Client: The target is SlyA, a transcriptional regulator from Gammaproteobacteria. Its site is a mostly helical surface, and the binder is an antibody Fv.

Target: MTIETNLEKMERLTSKVWRSYNKEDPLGHLSFNEYDYLKAIQSSAEPIRLTDLAKELEVSKPSATNMVKRLERKGLVKRLSCTEDARSKRVTLTEKSRLPLASEAEIYSVVADKLRIHLNEQEFALLDTLLTKALR

Starting design: VH: EVQLVQSGAEVKKPGASVKVSCKASGYRSLLLRMHWVRQAPGQGLEWIGGINMYVEYTIYRRKFQGRVTMTADTSTSTVYMELSSLRSEDTAVYYCARTRLNALVYWGQGTLVTVSS VL: DVQVTQSPSSLSASVGDRVTITCRSSQSLKVGYGRNLLSWYLHKPGKAPQLLIYEASYRHSGVPDRFSGSGSGTDFTLTISSLQPEDFATYYCMQYYSTRNTFGQGTKVEIK

A model of the two together, with the target as the first chain:
């Protein structure tokens, strides 16, 4: 069997876990683009500057501004205003988006546990190391 | 809404085994890992191990490897922890805990296990 | 195995005091998307532990605003901004980066 077949098996396993979980997915209605913004905002330890967000997503500042306004109207993000400088706006997740995004870790923990059943600790660590190297 | 109810207190002699149960009620997902944590008198919290009953995966703290077994009955939403070859230092309150967001959110009431001669 | 060490082991404080507890990990607990896999718990004798903070900085539902968590990588802090009578307890950090979770040794917060 090839790595292509193994990738298909991984996708099928992950999809099965997602389907068991999907009954409770409040973010299932978002576009990929909306989801990408939420993930980018999630990855920052502090509220992210709108300019930094645009740079990370490789989009124009007007496009990022428009998407952030849309996500804010949906209650998924919040802009933190500076009263003296609108250019310094920062963006953070609301509880409505943060909790479902954090819940994805539960799905991947189940998938990882499935992989651990047939691998010893050294084999699993090597797999993780090789995947990290390959996905640079 | 999730409640974890553990079996009652146990008194055991050194060398015996004990099996503590943890039944989840109000439980909405079978995907999440159940953990066991103990506290001996005058000591801190100690993680013992965890079980994922959906994929049938178990993992134990190394010092308990070989003495602890965790099993589950998915039809009753019950997890069991069995600790064998008991010693006096195994005297502790044993807790089950259920994860949300991989943190230990829901806790059982605790089960006192006393090992005395 | 991943170890976490708390400081101090105990402290005495009065109601209204600001309390700070640190937790240091033997390796980075940082994962993708800026998340740090460290949690904080409160434990009182005769009761089950209670989750306070997850992912280093997020308060669990129902946890008062006086509790806050911060830090990243290997160094983490729990702060109680104004200690209340119900806050006298033992506090634990726990790393869950590894599947073999590890608690810190605990920090007992006592009445002065």
């Amino acid at each position: 069997m090839t790595i292509e077949t193994n990738l298909e098996k991984m996708e099928r396993l992950t999809s099965k876990v997602w389907r068991s979980y999907n009954k409770e997915d409040p973010l299932g209605h978002l576009s990929f683009n909306e989801y990408d913004y939420l993930k980018a905002i999630q990855s920052s330890a502090e509220p992210i500057r709108l300019t930094d967000l645009a740079k990370e997503l490789e989009v124009s500042k007007p496009s990022a501004t428009n998407m952030v306004k849309r996500l804010e109207r949906k209650g998924l993000v919040k802009r933190l205003s500076c009263t003296e400088d609108a250019r310094s706006k920062r963006v953070t997740l609301t509880e409505k988006s943060r909790l479902p995004l954090a819940s994805e870790a539960e799905i991947y923990s189940v998938v990882a546990d499935k992989l651990r059943i047939h691998l010893n600790e050294q084999e699993f660590a090597l797999l993780d190391t090789l995947l990290t190297k390959a996905l640079r | 809404e999730v409640q974890l109810v553990q079996s009652g207190a146990e008194v055991k002699k050194p060398g015996a085994s004990v099996k503590v149960s943890c039944k989840a009620s109000g439980y909405r997902s079978l995907l999440l890992r159940m953990h066991w944590v103990r506290q001996a008198p005058g000591q801190g919290l100690e993680w013992i191990g965890g079980i994922n009953m959906y994929v049938e995966y178990t993992i134990y703290r190394r010092k308990f490897q070989g003495r602890v077994t965790m099993t589950a009955d998915t039809s009753t939403s019950t997890v069991y922890m069995e600790l064998s070859s008991l010693r006096s230092e195994d005297t502790a309150v044993y807790y089950c805990a259920r994860t949300r967001l991989n943190a230990l959110v829901y806790w059982g009431q605790g089960t006192l296990v006393t090992v005395s001669s | 195995d991943v170890q976490v060490t708390q400081s101090p082991s105990s402290l005495s404080a009065s109601v209204g005091d600001r309390v700070t507890i640190t937790c240091r990990s033997s390796q980075s607990l940082k994962v993708g998307y800026g998340r740090n896999l460290l949690s904080w718990y409160l434990h009182k004798p005769g009761k089950a532990p209670q989750l306070l903070i997850y992912e280093a900085s997020y308060r669990h539902s129902g946890v008062p605003d006086r509790f806050s968590g911060s830090g990243s990588g290997t160094d983490f802090t729990l702060t109680i901004s104004s200690l209340q009578p119900e806050d006298f307890a033992t506090y634990y950090c726990m790393q869950y980066y590894s599947t073999r979770n590890t608690f810190g040794q605990g920090t007992k917060v006592e009445i002065k």

How do they meet?

Consultant: Every binding effect described here, like every structure, is predicted by computation rather than measured. HC and LC mark the binder's heavy and light chains, each numbered sequentially, and residues without a prefix are the target's.

The heavy chain covers S20, Y21 and the stretch from A102 to E121, forming salt bridges with E106, D113 and E121. The light chain reaches Q42, S43, R98, R116 and E121. Each mutant is built on the best design so far, the working design, and compared with it.

Client: What happens with HC R33Y in CDR-H1 and LC Y58E in CDR-L2?

Consultant: Predicted binding is far weaker, so the starting design stays. There, HC R33 forms a salt bridge with D113, despite lying near the positive R116, and LC Y58 rests against R98. The mutant cannot be placed reliably on the target, so its contacts are unknown. Losing the salt bridge is a plausible cost, but either substitution could be responsible.

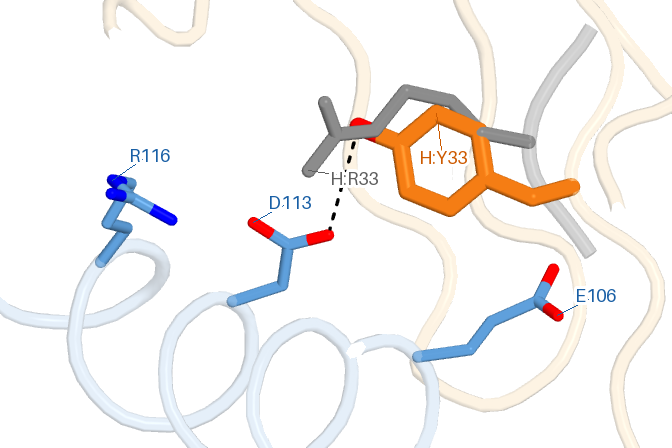
HC R33Y with E106, D113 and R116, showing the old side chain in gray, the new in orange and target residues in blue. The close-ups each come from a single predicted structure, whose polar contacts are dashed; the text counts only contacts that most of the models share.

Client: How about LC Y54W in the framework and LC T99V in CDR-L3?

Consultant: This pair strengthens predicted binding, and both enter the working design. At LC 54, tyrosine's hydrogen bond to R98 gives way to tryptophan lying against L99 and A102, a nonpolar patch that probably suits the larger ring. LC V99 touches R116 as the threonine does. Elsewhere, HC R100 gains a hydrogen bond to Y21 and packing against E106, while HC N52 loses its hydrogen bond to D113. This mutant alone cannot divide the credit.

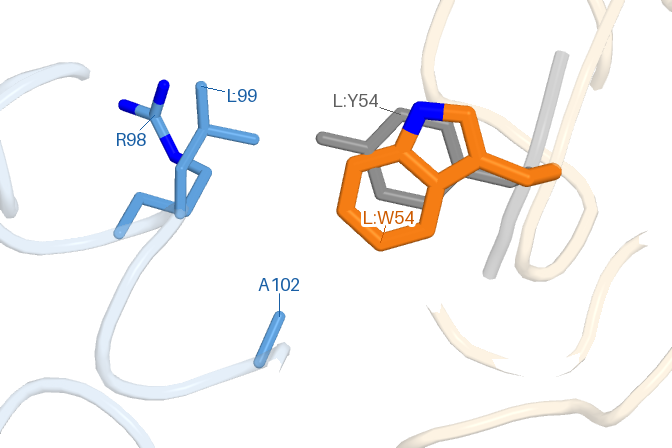
LC Y54W with the target's R98, L99 and A102.

Client: And HC Y57W, in CDR-H2?

Consultant: Predicted binding is weaker, and the tyrosine is kept. Either ring lies against D113, R116 and I117, and the mutant even recovers the hydrogen bond from HC N52 to D113. The contacts do not explain the loss, though the bulkier ring may fit less comfortably.

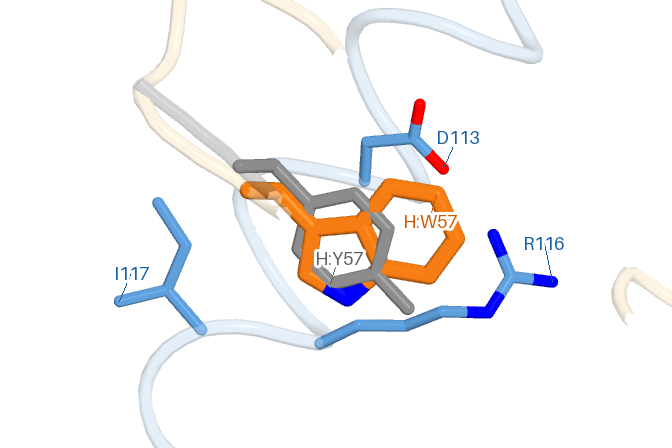
HC Y57W with the target's D113, R116 and I117.

Client: What does HC R100D in CDR-H3 do together with LC W54H?

Consultant: Predicted binding is essentially unchanged, and neither is adopted. HC R100 has a salt bridge and packing with E106, plus a hydrogen bond to Y21. Aspartate gives these up and puts a negative charge near E106. Histidine at LC 54 leaves L99 and A102 and only grazes R98. However, E106 picks up hydrogen bonds with HC T99 and, through backbone, HC N102, which may offset the losses.

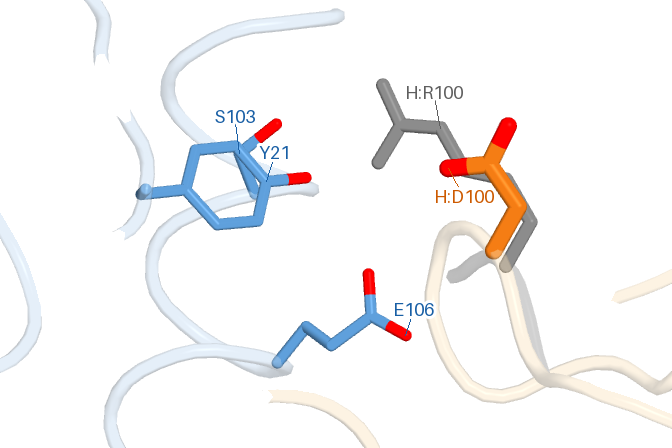
HC R100D with the target's Y21, S103 and E106.

Client: What about HC L31V in CDR-H1 with HC Y57H?

Consultant: The mutant is predicted to bind more weakly and is set aside. HC L31 sits against S20 and Y21, whereas the shorter valine makes no lasting contact. Histidine at HC 57 keeps R116 and I117 but loses D113. Other contacts shift both ways, with HC L32 reaching Y21 as HC R28 leaves it. Both smaller side chains appear to cover less of the target, though their separate costs are unknown.

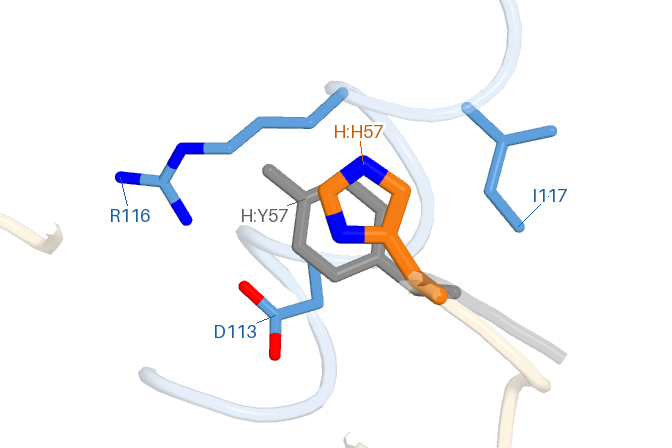
HC Y57H with the target's D113, R116 and I117.

Client: How does HC N102Y, in CDR-H3, fare?

Consultant: It makes predicted binding far weaker, so asparagine stays. The small amide hydrogen-bonds to S109, while tyrosine merely leans on that serine. HC R100 also loses its hydrogen bond to Y21. A large ring probably disturbs a loop that depends on closely placed polar groups.

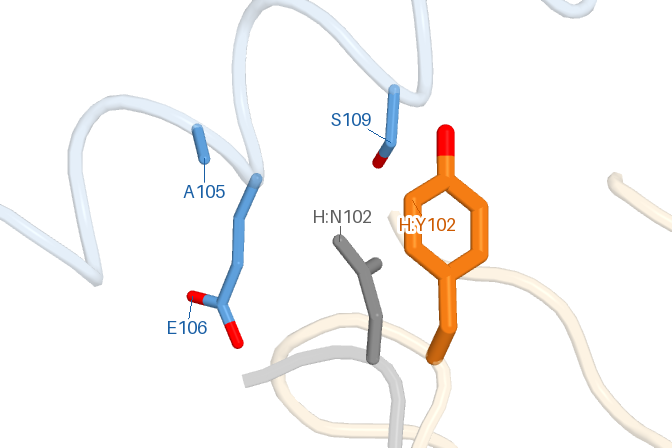
HC N102Y with the target's A105, E106 and S109.

Client: And HC L32W in CDR-H1 with LC Y58L?

Consultant: Much weaker binding is predicted, and both are dropped. HC L32 touches E106, but tryptophan finds no stable contact despite its size. Leucine at LC 58 still meets R98. Among other shifts, HC R100 loses its Y21 hydrogen bond and E106 packing, while HC N52 regains its bond to D113. Tryptophan may be too large here, but the light-chain substitution could also contribute.

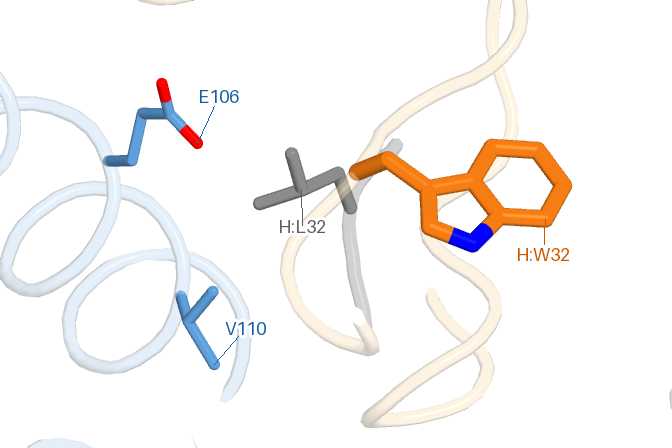
HC L32W with the target's E106 and V110.

Client: What comes of HC N52T, in CDR-H2?

Consultant: Predicted binding is stronger, and threonine joins the working design. Asparagine only brushes V110 and D113, whereas threonine settles against both and hydrogen-bonds to D113. Its methyl and hydroxyl groups seem well matched to a valine beside an aspartate. HC L32 also gains contact with Y21, while HC R100 loses its packing against E106.

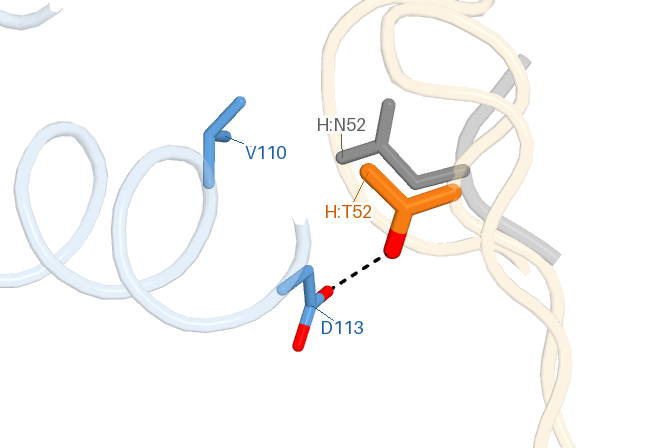
HC N52T with the target's V110 and D113.

Client: How about HC N102H?

Consultant: That weakens predicted binding, so it is not kept. Histidine preserves the hydrogen bond to S109, but lies against A105 and S109, where asparagine lies against E106. HC R100 gains a hydrogen bond to S103, yet HC L32 loses Y21, and LC Y33 loses K39 and Q42. Keeping the S109 bond is apparently not enough, perhaps because the ring shifts the wider interface.

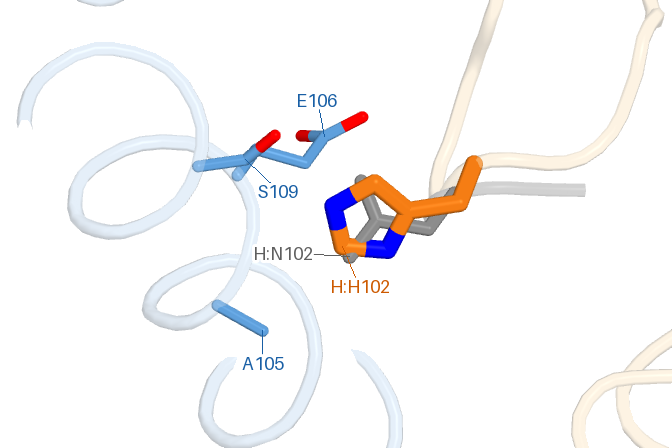
HC N102H with the target's A105, E106 and S109.

Client: And HC Y57Q?

Consultant: Binding is predicted to be weaker, and tyrosine remains. Glutamine touches the same D113, R116 and I117, so the contacts offer no explanation. Taken with the tryptophan and histidine mutants, this suggests that tyrosine's particular size and flat shape suit the surface.

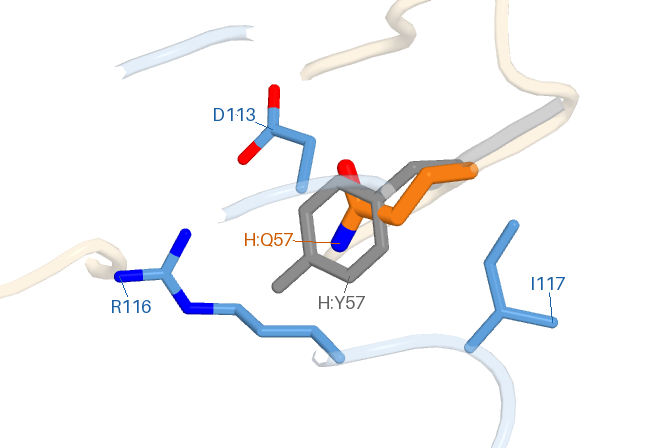
HC Y57Q with the target's D113, R116 and I117.

Client: What happens with HC L32F plus LC R35I, in CDR-L1?

Consultant: Together they give stronger predicted binding, and both are carried forward. Phenylalanine keeps leucine's contacts with Y21 and E106 and adds V110, plausibly filling space without tryptophan's bulk. LC R35 skims Q42 and A105, and isoleucine skims only Q42. HC T99 gains a hydrogen bond to E106 and LC E55 a salt bridge with R98, while HC Y54 loses its hydrogen bond to S20. Neither substitution is tested alone, so the gain belongs to the pair.

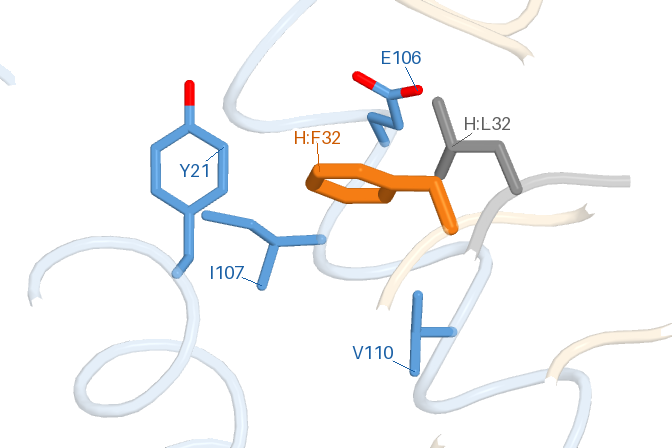
HC L32F with the target's Y21, E106, I107 and V110.

Client: What about LC W54Y, which restores the starting residue?

Consultant: Predicted binding becomes weaker, so tryptophan stays. It covers R98, L99 and A102, whereas tyrosine offers just a hydrogen bond to R98. The salt bridge from LC E55 to R98 and the bond from HC T99 to E106 also disappear, although the heavy chain gains hydrogen bonds at S20. This single substitution isolates tryptophan's advantage in the working design, which probably comes from its broader nonpolar surface.

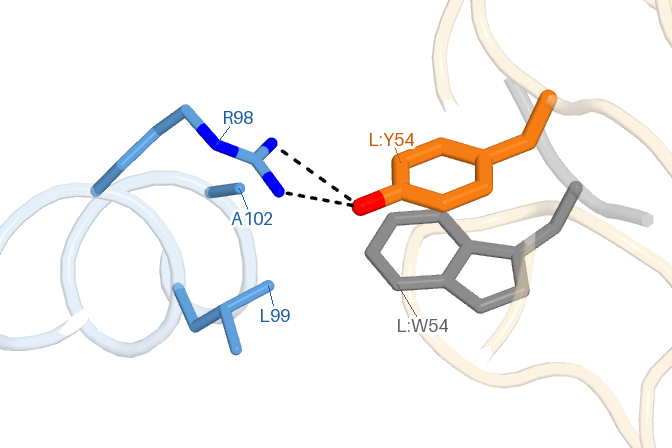
LC W54Y with the target's R98, L99 and A102.

Client: How do LC Y33N in CDR-L1 and LC H60R in CDR-L2 fare?

Consultant: They leave predicted binding far weaker, and neither is retained. LC Y33 rests on Q42 and S43, while the shorter asparagine holds no contact. Neither residue at LC 60 engages the target consistently. HC T99 also loses its bond to E106, and LC W54 its contact with R98. Removing the ring is the more visible cause, but an indirect effect of the arginine remains possible.

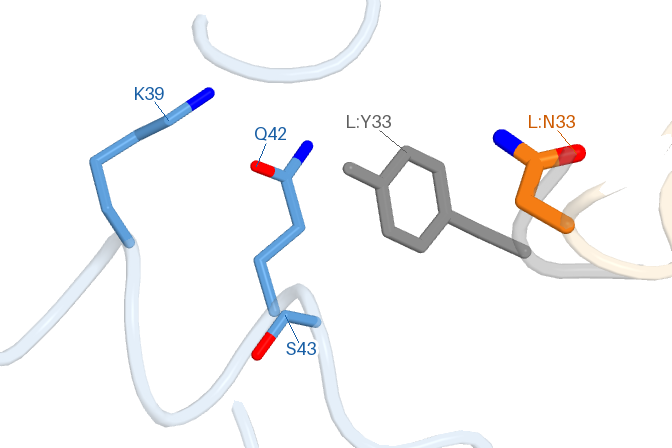
LC Y33N with the target's K39, Q42 and S43.

Client: What does HC N102Y do in the current working design?

Consultant: Again predicted binding is far weaker, and asparagine is kept. Here asparagine hydrogen-bonds to S109 and has both packing and a backbone hydrogen bond with E106. Tyrosine touches A105, E106 and S109, but trades those bonds for one to the backbone of A105. Its wider contact seems a poor replacement for asparagine's compact polar fit.

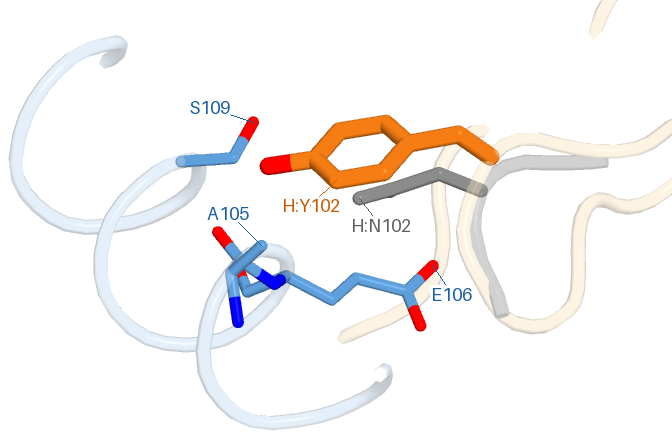
HC N102Y with the target's A105, E106 and S109, the old binder overlaid on the new pose.

Client: And HC T99I in CDR-H3 with LC H60R?

Consultant: The prediction is much weaker binding, so the working design stands. Isoleucine lacks the hydroxyl that lets HC T99 hydrogen-bond to E106, and it makes no lasting contact. LC 60 still has no steady partner. HC N102 loses its S109 bond and E106 packing, despite gains elsewhere such as HC F32 reaching I107. A disrupted polar network is a reasonable inference, but LC H60R appears only in two mutants with far weaker predicted binding and may share the blame.

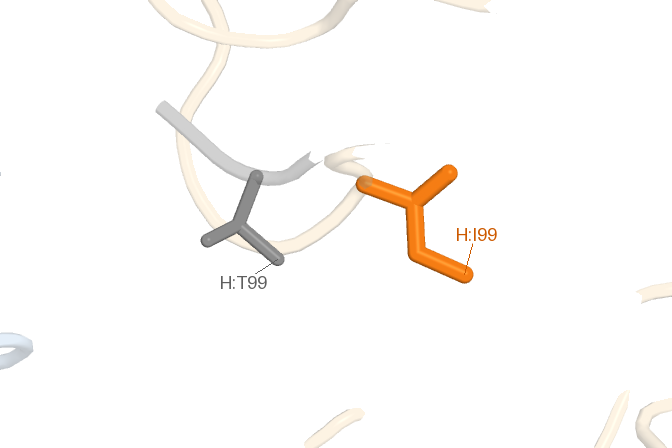
HC T99I with the old binder overlaid on the new pose and no target residue near enough to draw.

Client: Which design is best overall?

Consultant: The one carrying HC L32F, HC N52T, LC R35I, LC Y54W and LC T99V. Its predicted binding is far stronger than the starting design's, and its interface is modelled with confidence.

Final design: VH: EVQLVQSGAEVKKPGASVKVSCKASGYRSLLFRMHWVRQAPGQGLEWIGGITMYVEYTIYRRKFQGRVTMTADTSTSTVYMELSSLRSEDTAVYYCARTRLNALVYWGQGTLVTVSS VL: DVQVTQSPSSLSASVGDRVTITCRSSQSLKVGYGINLLSWYLHKPGKAPQLLIWEASYRHSGVPDRFSGSGSGTDFTLTISSLQPEDFATYYCMQYYSVRNTFGQGTKVEIK

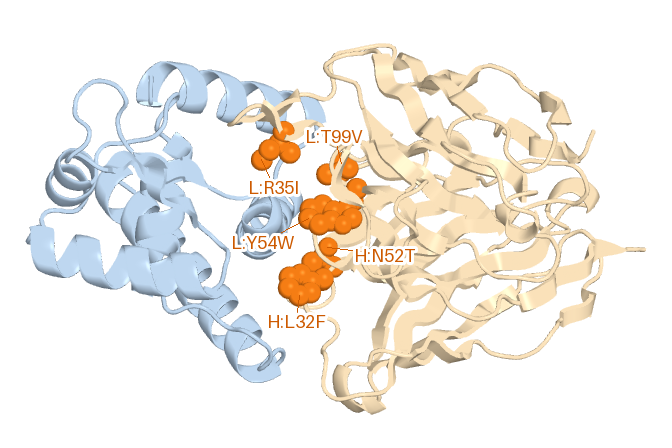
The final complex, with the target pale blue, the binder pale orange and side chains that differ from the start as orange spheres.

Client: So what does this target want from a binder?

Consultant: The predictions favor compact polar residues along the central helix: threonine at HC 52 for V110 and D113, asparagine at HC 102 for E106 and S109, and probably threonine at HC 99 for E106. Around them, they favor rings of the appropriate size, with tryptophan at LC 54 over R98, L99 and A102, and tyrosine at HC 57 over D113, R116 and I117.

Paired substitutions give less certain support to HC F32 against Y21, E106 and V110, HC L31 against S20 and Y21, LC Y33 against Q42 and S43, and the positive HC R33 opposite D113. HC R62 and LC R100 form salt bridges with E121, though their importance is untested.

The predictions argue against rings at HC 102, tryptophan or glutamine at HC 57 and, more tentatively, tryptophan at HC 32 or shorter side chains at HC 31 and LC 33. Extra bulk appears to help only where it adds contact and preserves the hydrogen bonds around E106 and S109.